# Designing a minibinder against a VapC family toxin

The target is a type II toxin-antitoxin system VapC family toxin from Bacillota.

Target sequence: MRYMLDTNMCIYAQKNNTNVINAIKEHWQEGLCISSITLAELEYGVQASVNVNKNTIALAKFLTIVDVLPFDDGAAIEYGKICADLRKKVHR

Starting binder sequence: QSLRRRLRLRGYDAYYVRLRGFVFLQVFAKNSLDVVAFVMLPIDADASEREVDELLYRELERRYGIRR

Here is the predicted structure of the unmutated complex.
Amino acid sequence: MRYMLDTNMCIYAQKNNTNVINAIKEHWQEGLCISSITLAELEYGVQASVNVNKNTIALAKFLTIVDVLPFDDGAAIEYGKICADLRKKVHR
Amino acid sequence: QSLRRRLRLRGYDAYYVRLRGFVFLQVFAKNSLDVVAFVMLPIDADASEREVDELLYRELERRYGIRR
């Protein structure tokens, strides 16, 4: 079972937020993933940021430990299932 | 990947991504998220996996003393 991160969790992970890091450590061996939509949002955030170079490095480090799910019919179905299962939100 | 397999035999988990004309490698202690090395190198868009592995090994040895 894969553990899916949304955009906010990814941002907080890159900033070493304690709660998100602990959630990642708890679920890491299950496999971490993000959608291609989340990736696009993260890339936009880097390009819009004050320090693009620093934030590119931070994003790249994060991407080494997550799988990016391709956007297709199967990914859309899986995204729907994961979102339904993730009704319990990670608290800040 | 040949680099990942060889490093795993030596007690490391290694992962890399290509982004914006660079390769970014993180090397962890086996079965953990404890980072022991980080490498960032420019690469050609058409570089093969073997070429990338070679560049990464050279840099790992130079900066961290991690041999093949």
């Amino acid at each position: 079972m894969r553990y899916m991160l949304d955009t906010n969790m990814c941002i907080y992970a890159q900033k070493n937020n304690t709660n998100v890091i602990n959630a990642i450590k708890e679920h890491w061996q299950e496999g971490l993933c993000i959608s291609s939509i989340t990736l696009a949002e993260l890339e936009y955030g880097v390009q819009a940021s004050v320090n693009v170079n620093k934030n590119t490095i931070a994003l790249a480090k994060f991407l080494t430990i997550v799988d990016v799910l391709p956007f297709d019919d199967g990914a859309a179905i899986e995204y729907g299932k994961i979102c339904a299962d993730l009704r319990k939100k990670v608290h800040r | 990947q040949s680099l990942r397999r060889r490093l795993r035999l030596r007690g490391y988990d290694a992962y890399y991504v290509r982004l914006r004309g660079f390769v970014f490698l993180q090397v962890f202690a086996k079965n953990s998220l404890d980072v022991v090395a980080f490498v960032m190198l420019p690469i050609d868009a058409d570089a093969s996996e073997r070429e990338v592995d070679e560049l990464l090994y050279r840099e790992l040895e130079r900066r961290y003393g991690i041999r093949r």

Every structure and outcome here is a computed prediction, with no experiment to confirm it.

## The binder's first strand and helix

Problem 1. The template, our best design so far, begins as the starting binder. If it acquires L19M, which way does predicted binding move?

Solution. Downward, most likely. Binder Leu19, on the first strand, rests against target Ala60, and with methionine the complex has no reliable pose. A branched side chain may fit here better than a longer, more flexible one.

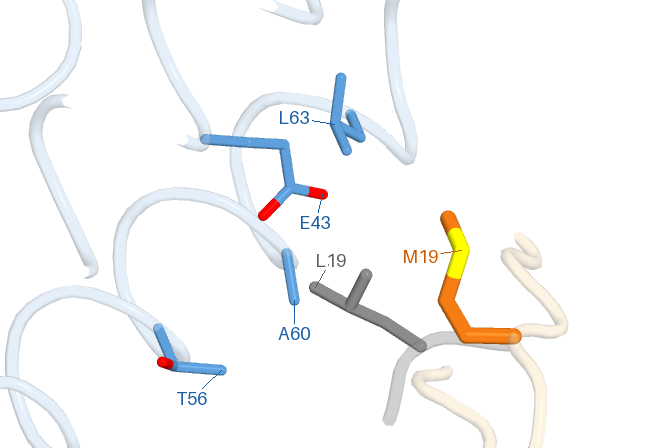
L19M overlaid on the template's pose, with the old side chain gray, the new one orange, and target Glu43, Thr56, Ala60 and Leu63 blue. In every panel, a dashed line is a polar contact in that particular model; the text follows the consensus of the predictions, so the two can differ.

Problem 2. Tell me what V17N does to predicted affinity.

Solution. It lowers it. On the same strand, binder Val17 nestles among target Ala60, Leu63 and Thr64. Asparagine leaves the docking uncertain, probably because its amide is costly to bury against a largely nonpolar patch.

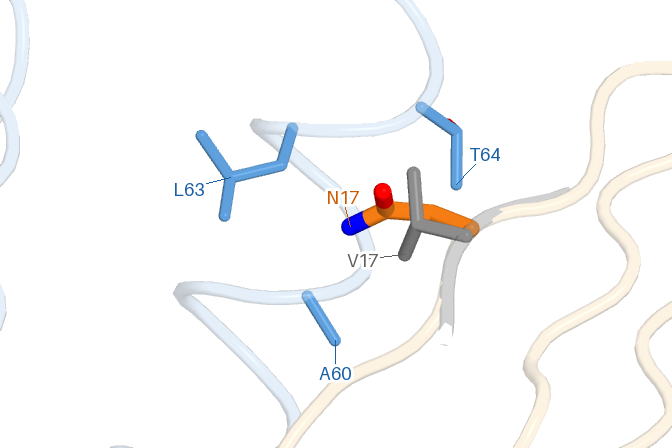
V17N overlaid on the template's pose, beside target Ala60, Leu63 and Thr64.

Problem 3. Should we consider R63Q a downgrade from the template?

Solution. No, it is a predicted upgrade, and R63Q joins the template. Neither arginine nor glutamine at this position in the binder's helix keeps a steady contact with the target, so the contacts do not explain the gain.

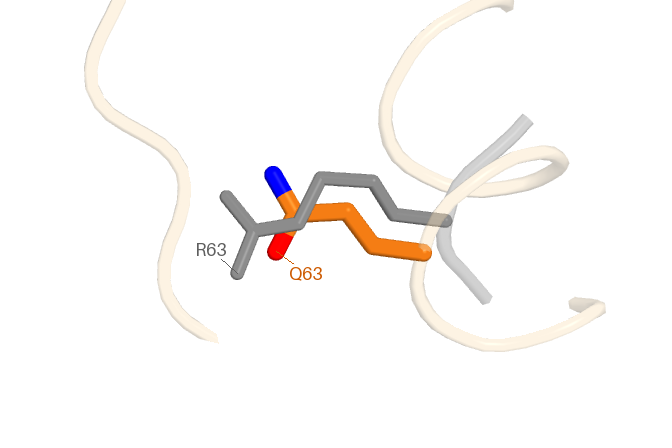
R63Q, with no target residue close enough to draw.

## The second and third strands

Problem 4. Suppose the template acquires M40D. Where does modelled binding go?

Solution. Sharply downward. Binder Met40, on the third strand, lies against target Ile57, while the aspartate variant cannot be placed with confidence. A short, charged side chain is presumably a poor partner for isoleucine's hydrocarbon surface.

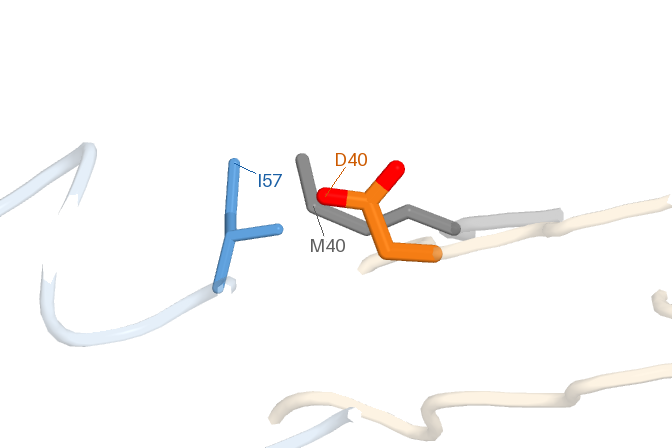
M40D beside target Ile57.

Problem 5. What does F28M do to affinity?

Solution. It is predicted to lower it greatly. Binder Phe28, on the second strand, covers target Ile65, and methionine yields no dependable pose. Both residues are hydrophobic, which suggests that shape matters too.

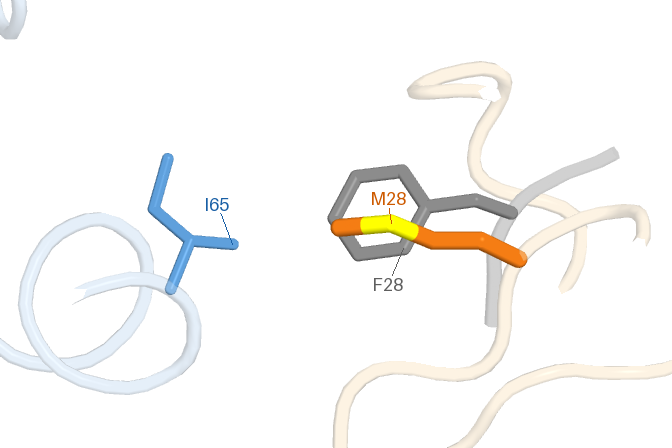
F28M beside target Ile65.

Problem 6. Would you call Q26T a downgrade?

Solution. Yes, a large predicted downgrade. From the second strand, binder Gln26 leans on target Lys61 and hydrogen-bonds to its backbone and to target Thr64. With threonine the pose is uncertain. Although polar, it is probably too short to reach the same partners.

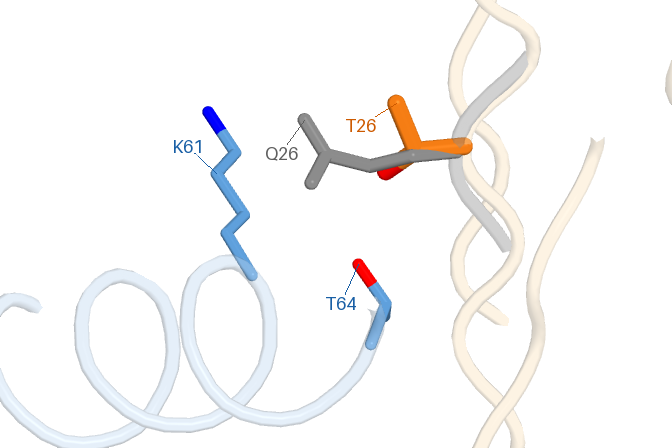
Q26T overlaid on the template's pose, beside target Lys61 and Thr64.

## The loop beside target Trp28

Problem 7. Imagine the template with S32F. In which direction would binding move?

Solution. Downward, the prediction says. Binder Ser32 sits in a loop and only grazes target Trp28. An added ring could in principle stack on tryptophan, yet no convincing pose emerges. The loop may not accommodate that bulk.

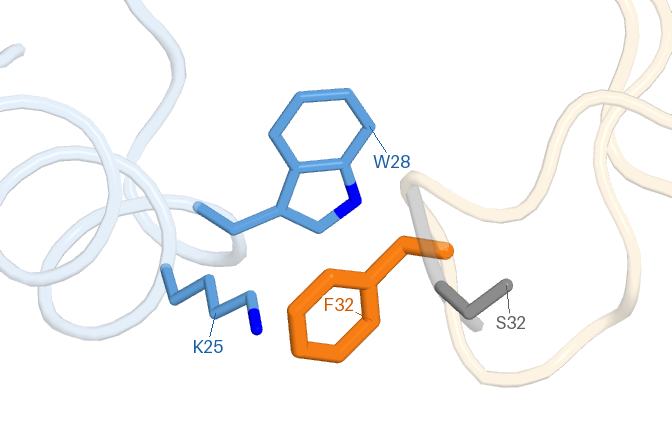
S32F beside target Lys25 and Trp28.

Problem 8. Tell me how N31G affects predicted affinity.

Solution. It raises it, and N31G is carried forward. Binder Asn31 merely brushes target Trp28 and Gln29, whereas Gly31 hydrogen-bonds to Gln29 through its backbone. Glycine allows unusual backbone angles, which may help the loop settle.

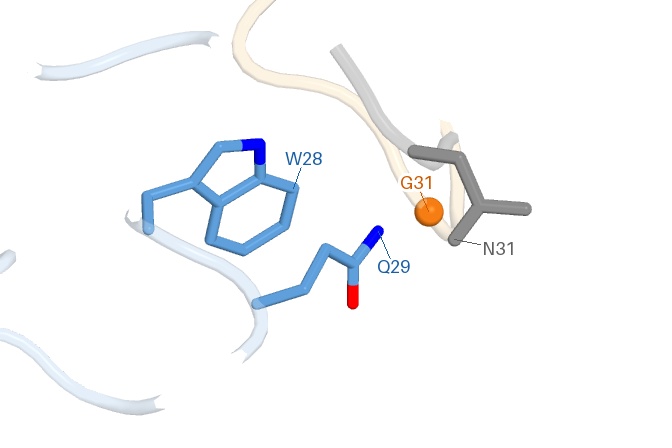
N31G beside target Trp28 and Gln29.

## Across the sheet and its loops

Problem 9. Is Y15W a downgrade from the template, which now carries R63Q and N31G?

Solution. Yes, a predicted downgrade. Binder Tyr15, on the first strand, sits against target Thr64, and so does tryptophan. The larger ring may fit less comfortably, but the contacts alone do not account for the loss.

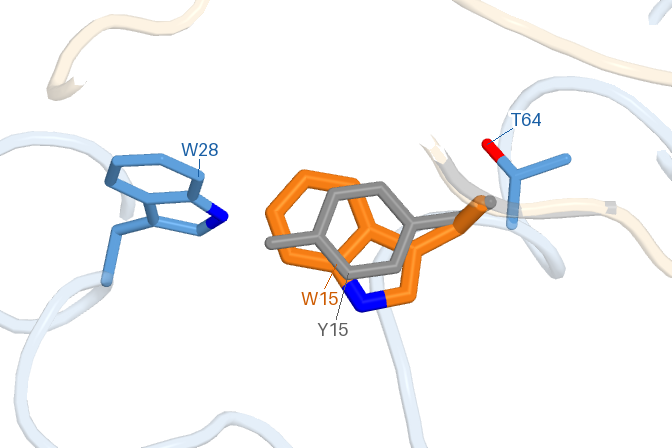
Y15W beside target Trp28 and Thr64.

Problem 10. If the template takes on R20G, which way is binding expected to go?

Solution. Steeply downward. Binder Arg20, in a loop, forms a salt bridge with target Glu43 in the starting design and a hydrogen bond to target Thr56 in the present template. Glycine leaves no trustworthy pose, plausibly because it removes that long polar reach and loosens the loop.

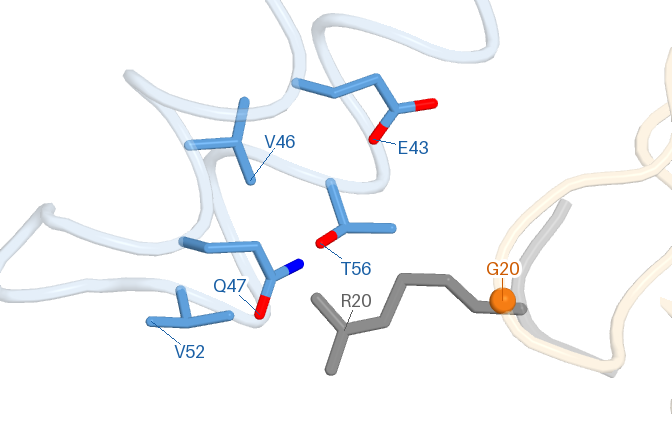
R20G beside target Glu43, Val46, Gln47, Val52 and Thr56.

Problem 11. What happens to affinity with F24E?

Solution. Predicted affinity falls a long way. Binder Phe24, on the second strand, spans target Ile57 and Ala60, and the glutamate variant finds no clear placement. The likely cost is trading a broad nonpolar ring for a charge that prefers water.

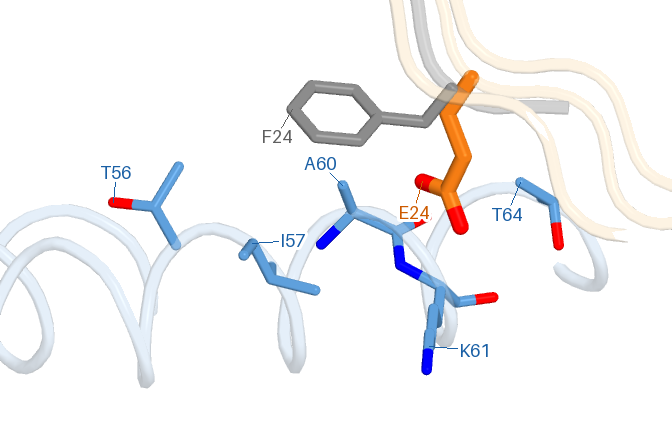
F24E overlaid on the template's pose, beside target Thr56, Ile57, Ala60, Lys61 and Thr64.

Problem 12. Should F28Y count as a downgrade?

Solution. Yes, a severe one in the prediction. Binder Phe28 meets target Ile65, and adding just a hydroxyl makes the pose unreliable. That group may lack room or a hydrogen-bond partner.

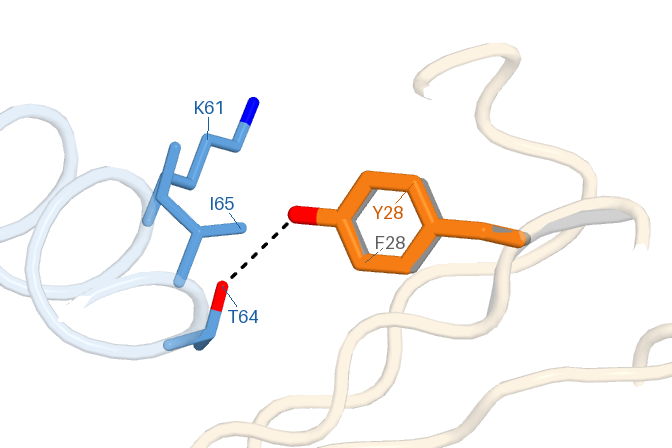
F28Y beside target Lys61, Thr64 and Ile65.

Problem 13. Give the template S2N. Where does predicted binding move?

Solution. Probably nowhere; it stays about flat. Neither serine nor asparagine, in the binder's N-terminal loop, holds a lasting target contact. Elsewhere, binder Phe38 picks up contact with target Ile57 without evident benefit, and the template keeps Ser2.

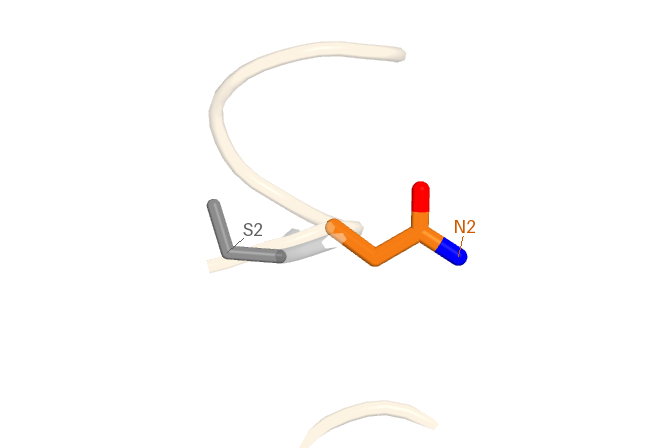
S2N, with no target residue close enough to draw.

Problem 14. Tell me what F28W does to computed affinity.

Solution. It lowers it greatly. Tryptophan replaces the binder's phenylalanine against target Ile65, and the docking becomes doubtful. Together with the methionine and tyrosine steps, this suggests a site closely matched to phenylalanine's size, shape and nonpolar character.

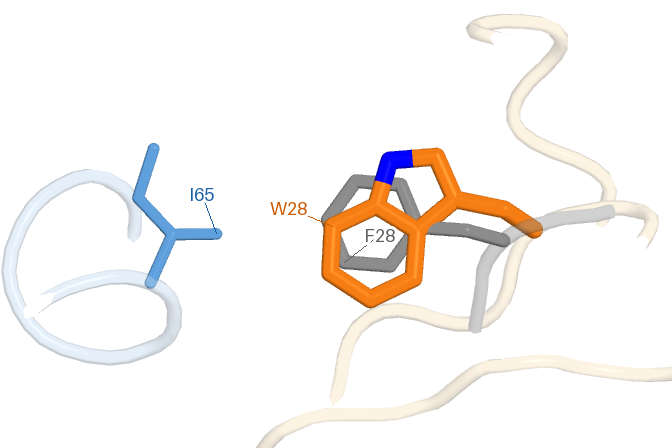
F28W overlaid on the template's pose, beside target Ile65.

Problem 15. We would like to know whether S32G is a downgrade. Is it?

Solution. Yes, a large predicted downgrade. Binder Ser32 has only glancing contact with target Trp28, yet glycine gives no secure pose. So faint a contact hardly explains the loss; perhaps serine helps hold the loop's shape.

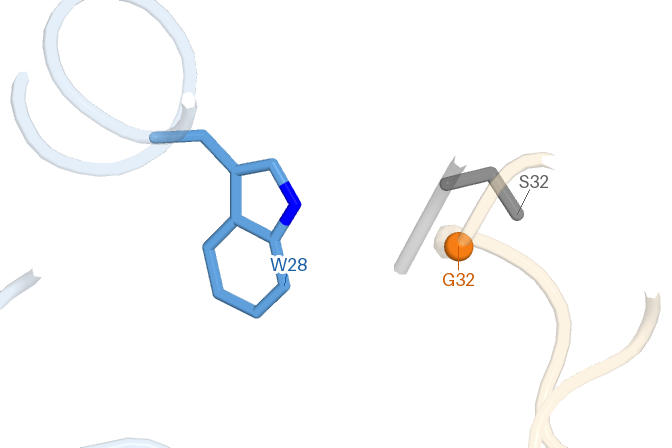
S32G beside target Trp28.

## The N-terminal segment, first strand and loops

Problem 16. Were the template to acquire L3M, which way would binding move?

Solution. Strongly upward, by prediction, and L3M enters the template. Binder Leu3, in the N-terminal loop, has no stable target contact, but Met3 settles against target Leu63 and Val68. Neighbouring binder Arg4 now touches target Thr64 and Val66 and hydrogen-bonds to the Thr64 backbone, while binder Gly31 loses its bond to target Gln29. Methionine's flexible, unbranched chain may reach a hydrophobic patch that leucine cannot, drawing the segment in.

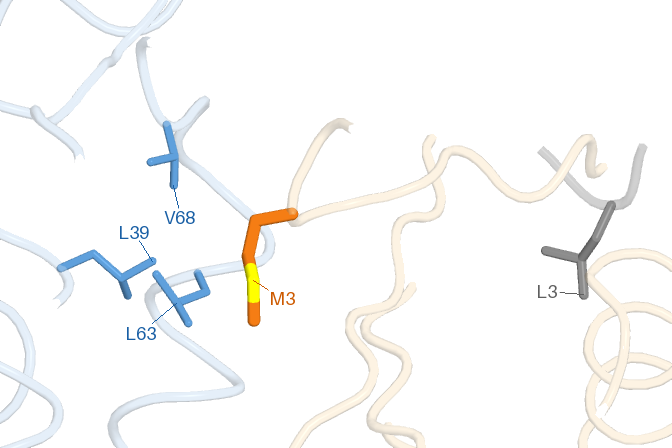
L3M with the old binder overlaid on the new pose, beside target Leu39, Leu63 and Val68.

Problem 17. What does V17A do to this template's predicted affinity?

Solution. It lowers it sharply. Binder Val17 contacts target Ala60, Leu63 and Thr64, and alanine retains only Leu63. Binder Met3 also loses target Leu63, though binder Leu33 gains contact with target Lys25. Read alongside V17N, this suggests that the position needs both valine's bulk and its nonpolar surface.

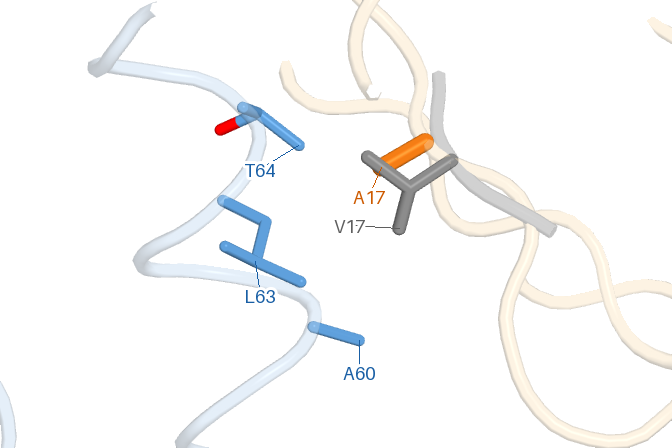
V17A beside target Ala60, Leu63 and Thr64.

Problem 18. Should we regard S32T as a downgrade?

Solution. No, essentially a lateral move in the prediction, so the template keeps Ser32. In this binder loop, threonine skims target Trp28 just as serine does. Since phenylalanine and glycine both fare worse, a small side chain bearing a hydroxyl may be what suits the position.

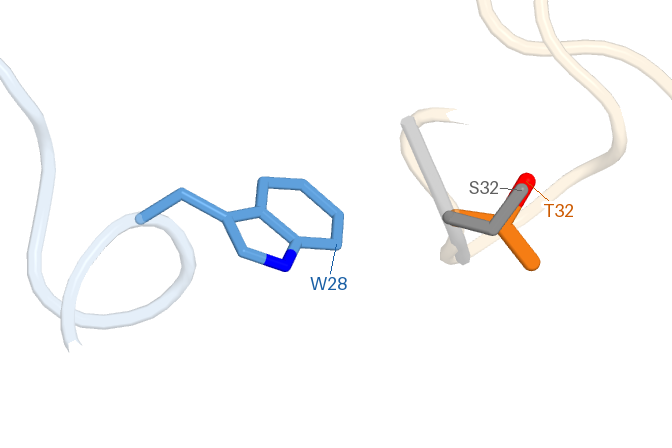
S32T beside target Trp28.

Problem 19. Suppose the template acquires R20L. Which direction does modelled binding take?

Solution. Far downward. Binder Arg20 now rests on target Thr56, and leucine gives no credible pose. Glycine also loses heavily here, so arginine's length and charged tip probably supply something that nonpolar bulk does not.

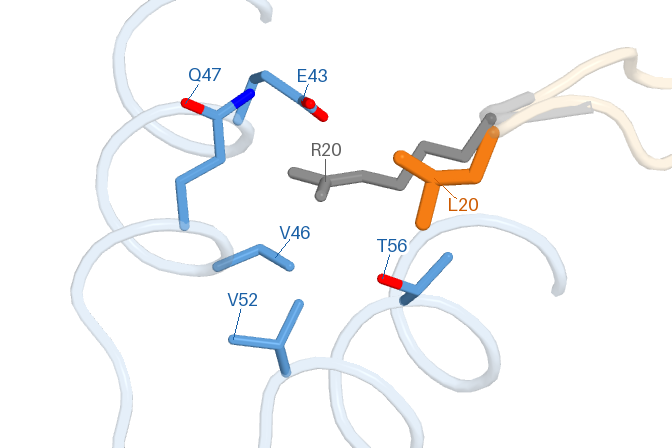
R20L overlaid on the template's pose, beside target Glu43, Val46, Gln47, Val52 and Thr56.

## The whole interface

The best design carries the mutations L3M, N31G and R63Q. It is predicted to bind far better than the starting binder, and its interface is modelled with confidence.

Final binder sequence: QSMRRRLRLRGYDAYYVRLRGFVFLQVFAKGSLDVVAFVMLPIDADASEREVDELLYRELERQYGIRR

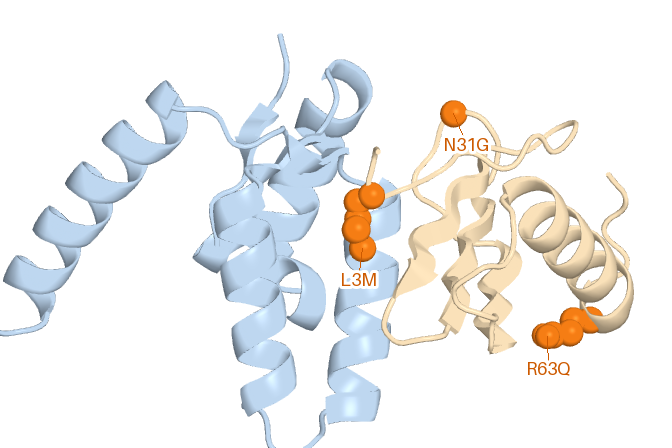
The final complex, with the target pale blue, the binder pale orange, and side chains that differ from the start as orange spheres.

The predictions favor a largely hydrophobic sheet laid along the target helix that includes Thr56 through Ile65. On the binder, that means branched nonpolar Val17 and Leu19 around target Ala60, Phe24 and Met40 against target Ile57, and Phe28 over target Ile65. Binder Tyr15 is preferred to tryptophan beside target Thr64, and binder Gln26 supplies a long amide for hydrogen bonds to target Lys61 and Thr64. Binder Leu33 and Phe38 meet target Trp28 and Lys61, respectively, although no step tests them.

Around the sheet, the predictions favor binder Met3 reaching target Leu63 and Val68, with binder Arg4 alongside forming a salt bridge to target Asp67. In the binder's other loops they prefer arginine at 20, glycine at 31, and serine or threonine at 32. Binder Gln63 is favored for reasons the contacts do not reveal.

The binder changes they disfavor are negative charge at 24 or 40, a smaller or polar residue at 17, methionine at 19, a shorter side chain at 20 or 26, glycine or a bulky ring at 32, and even close substitutes for Phe28.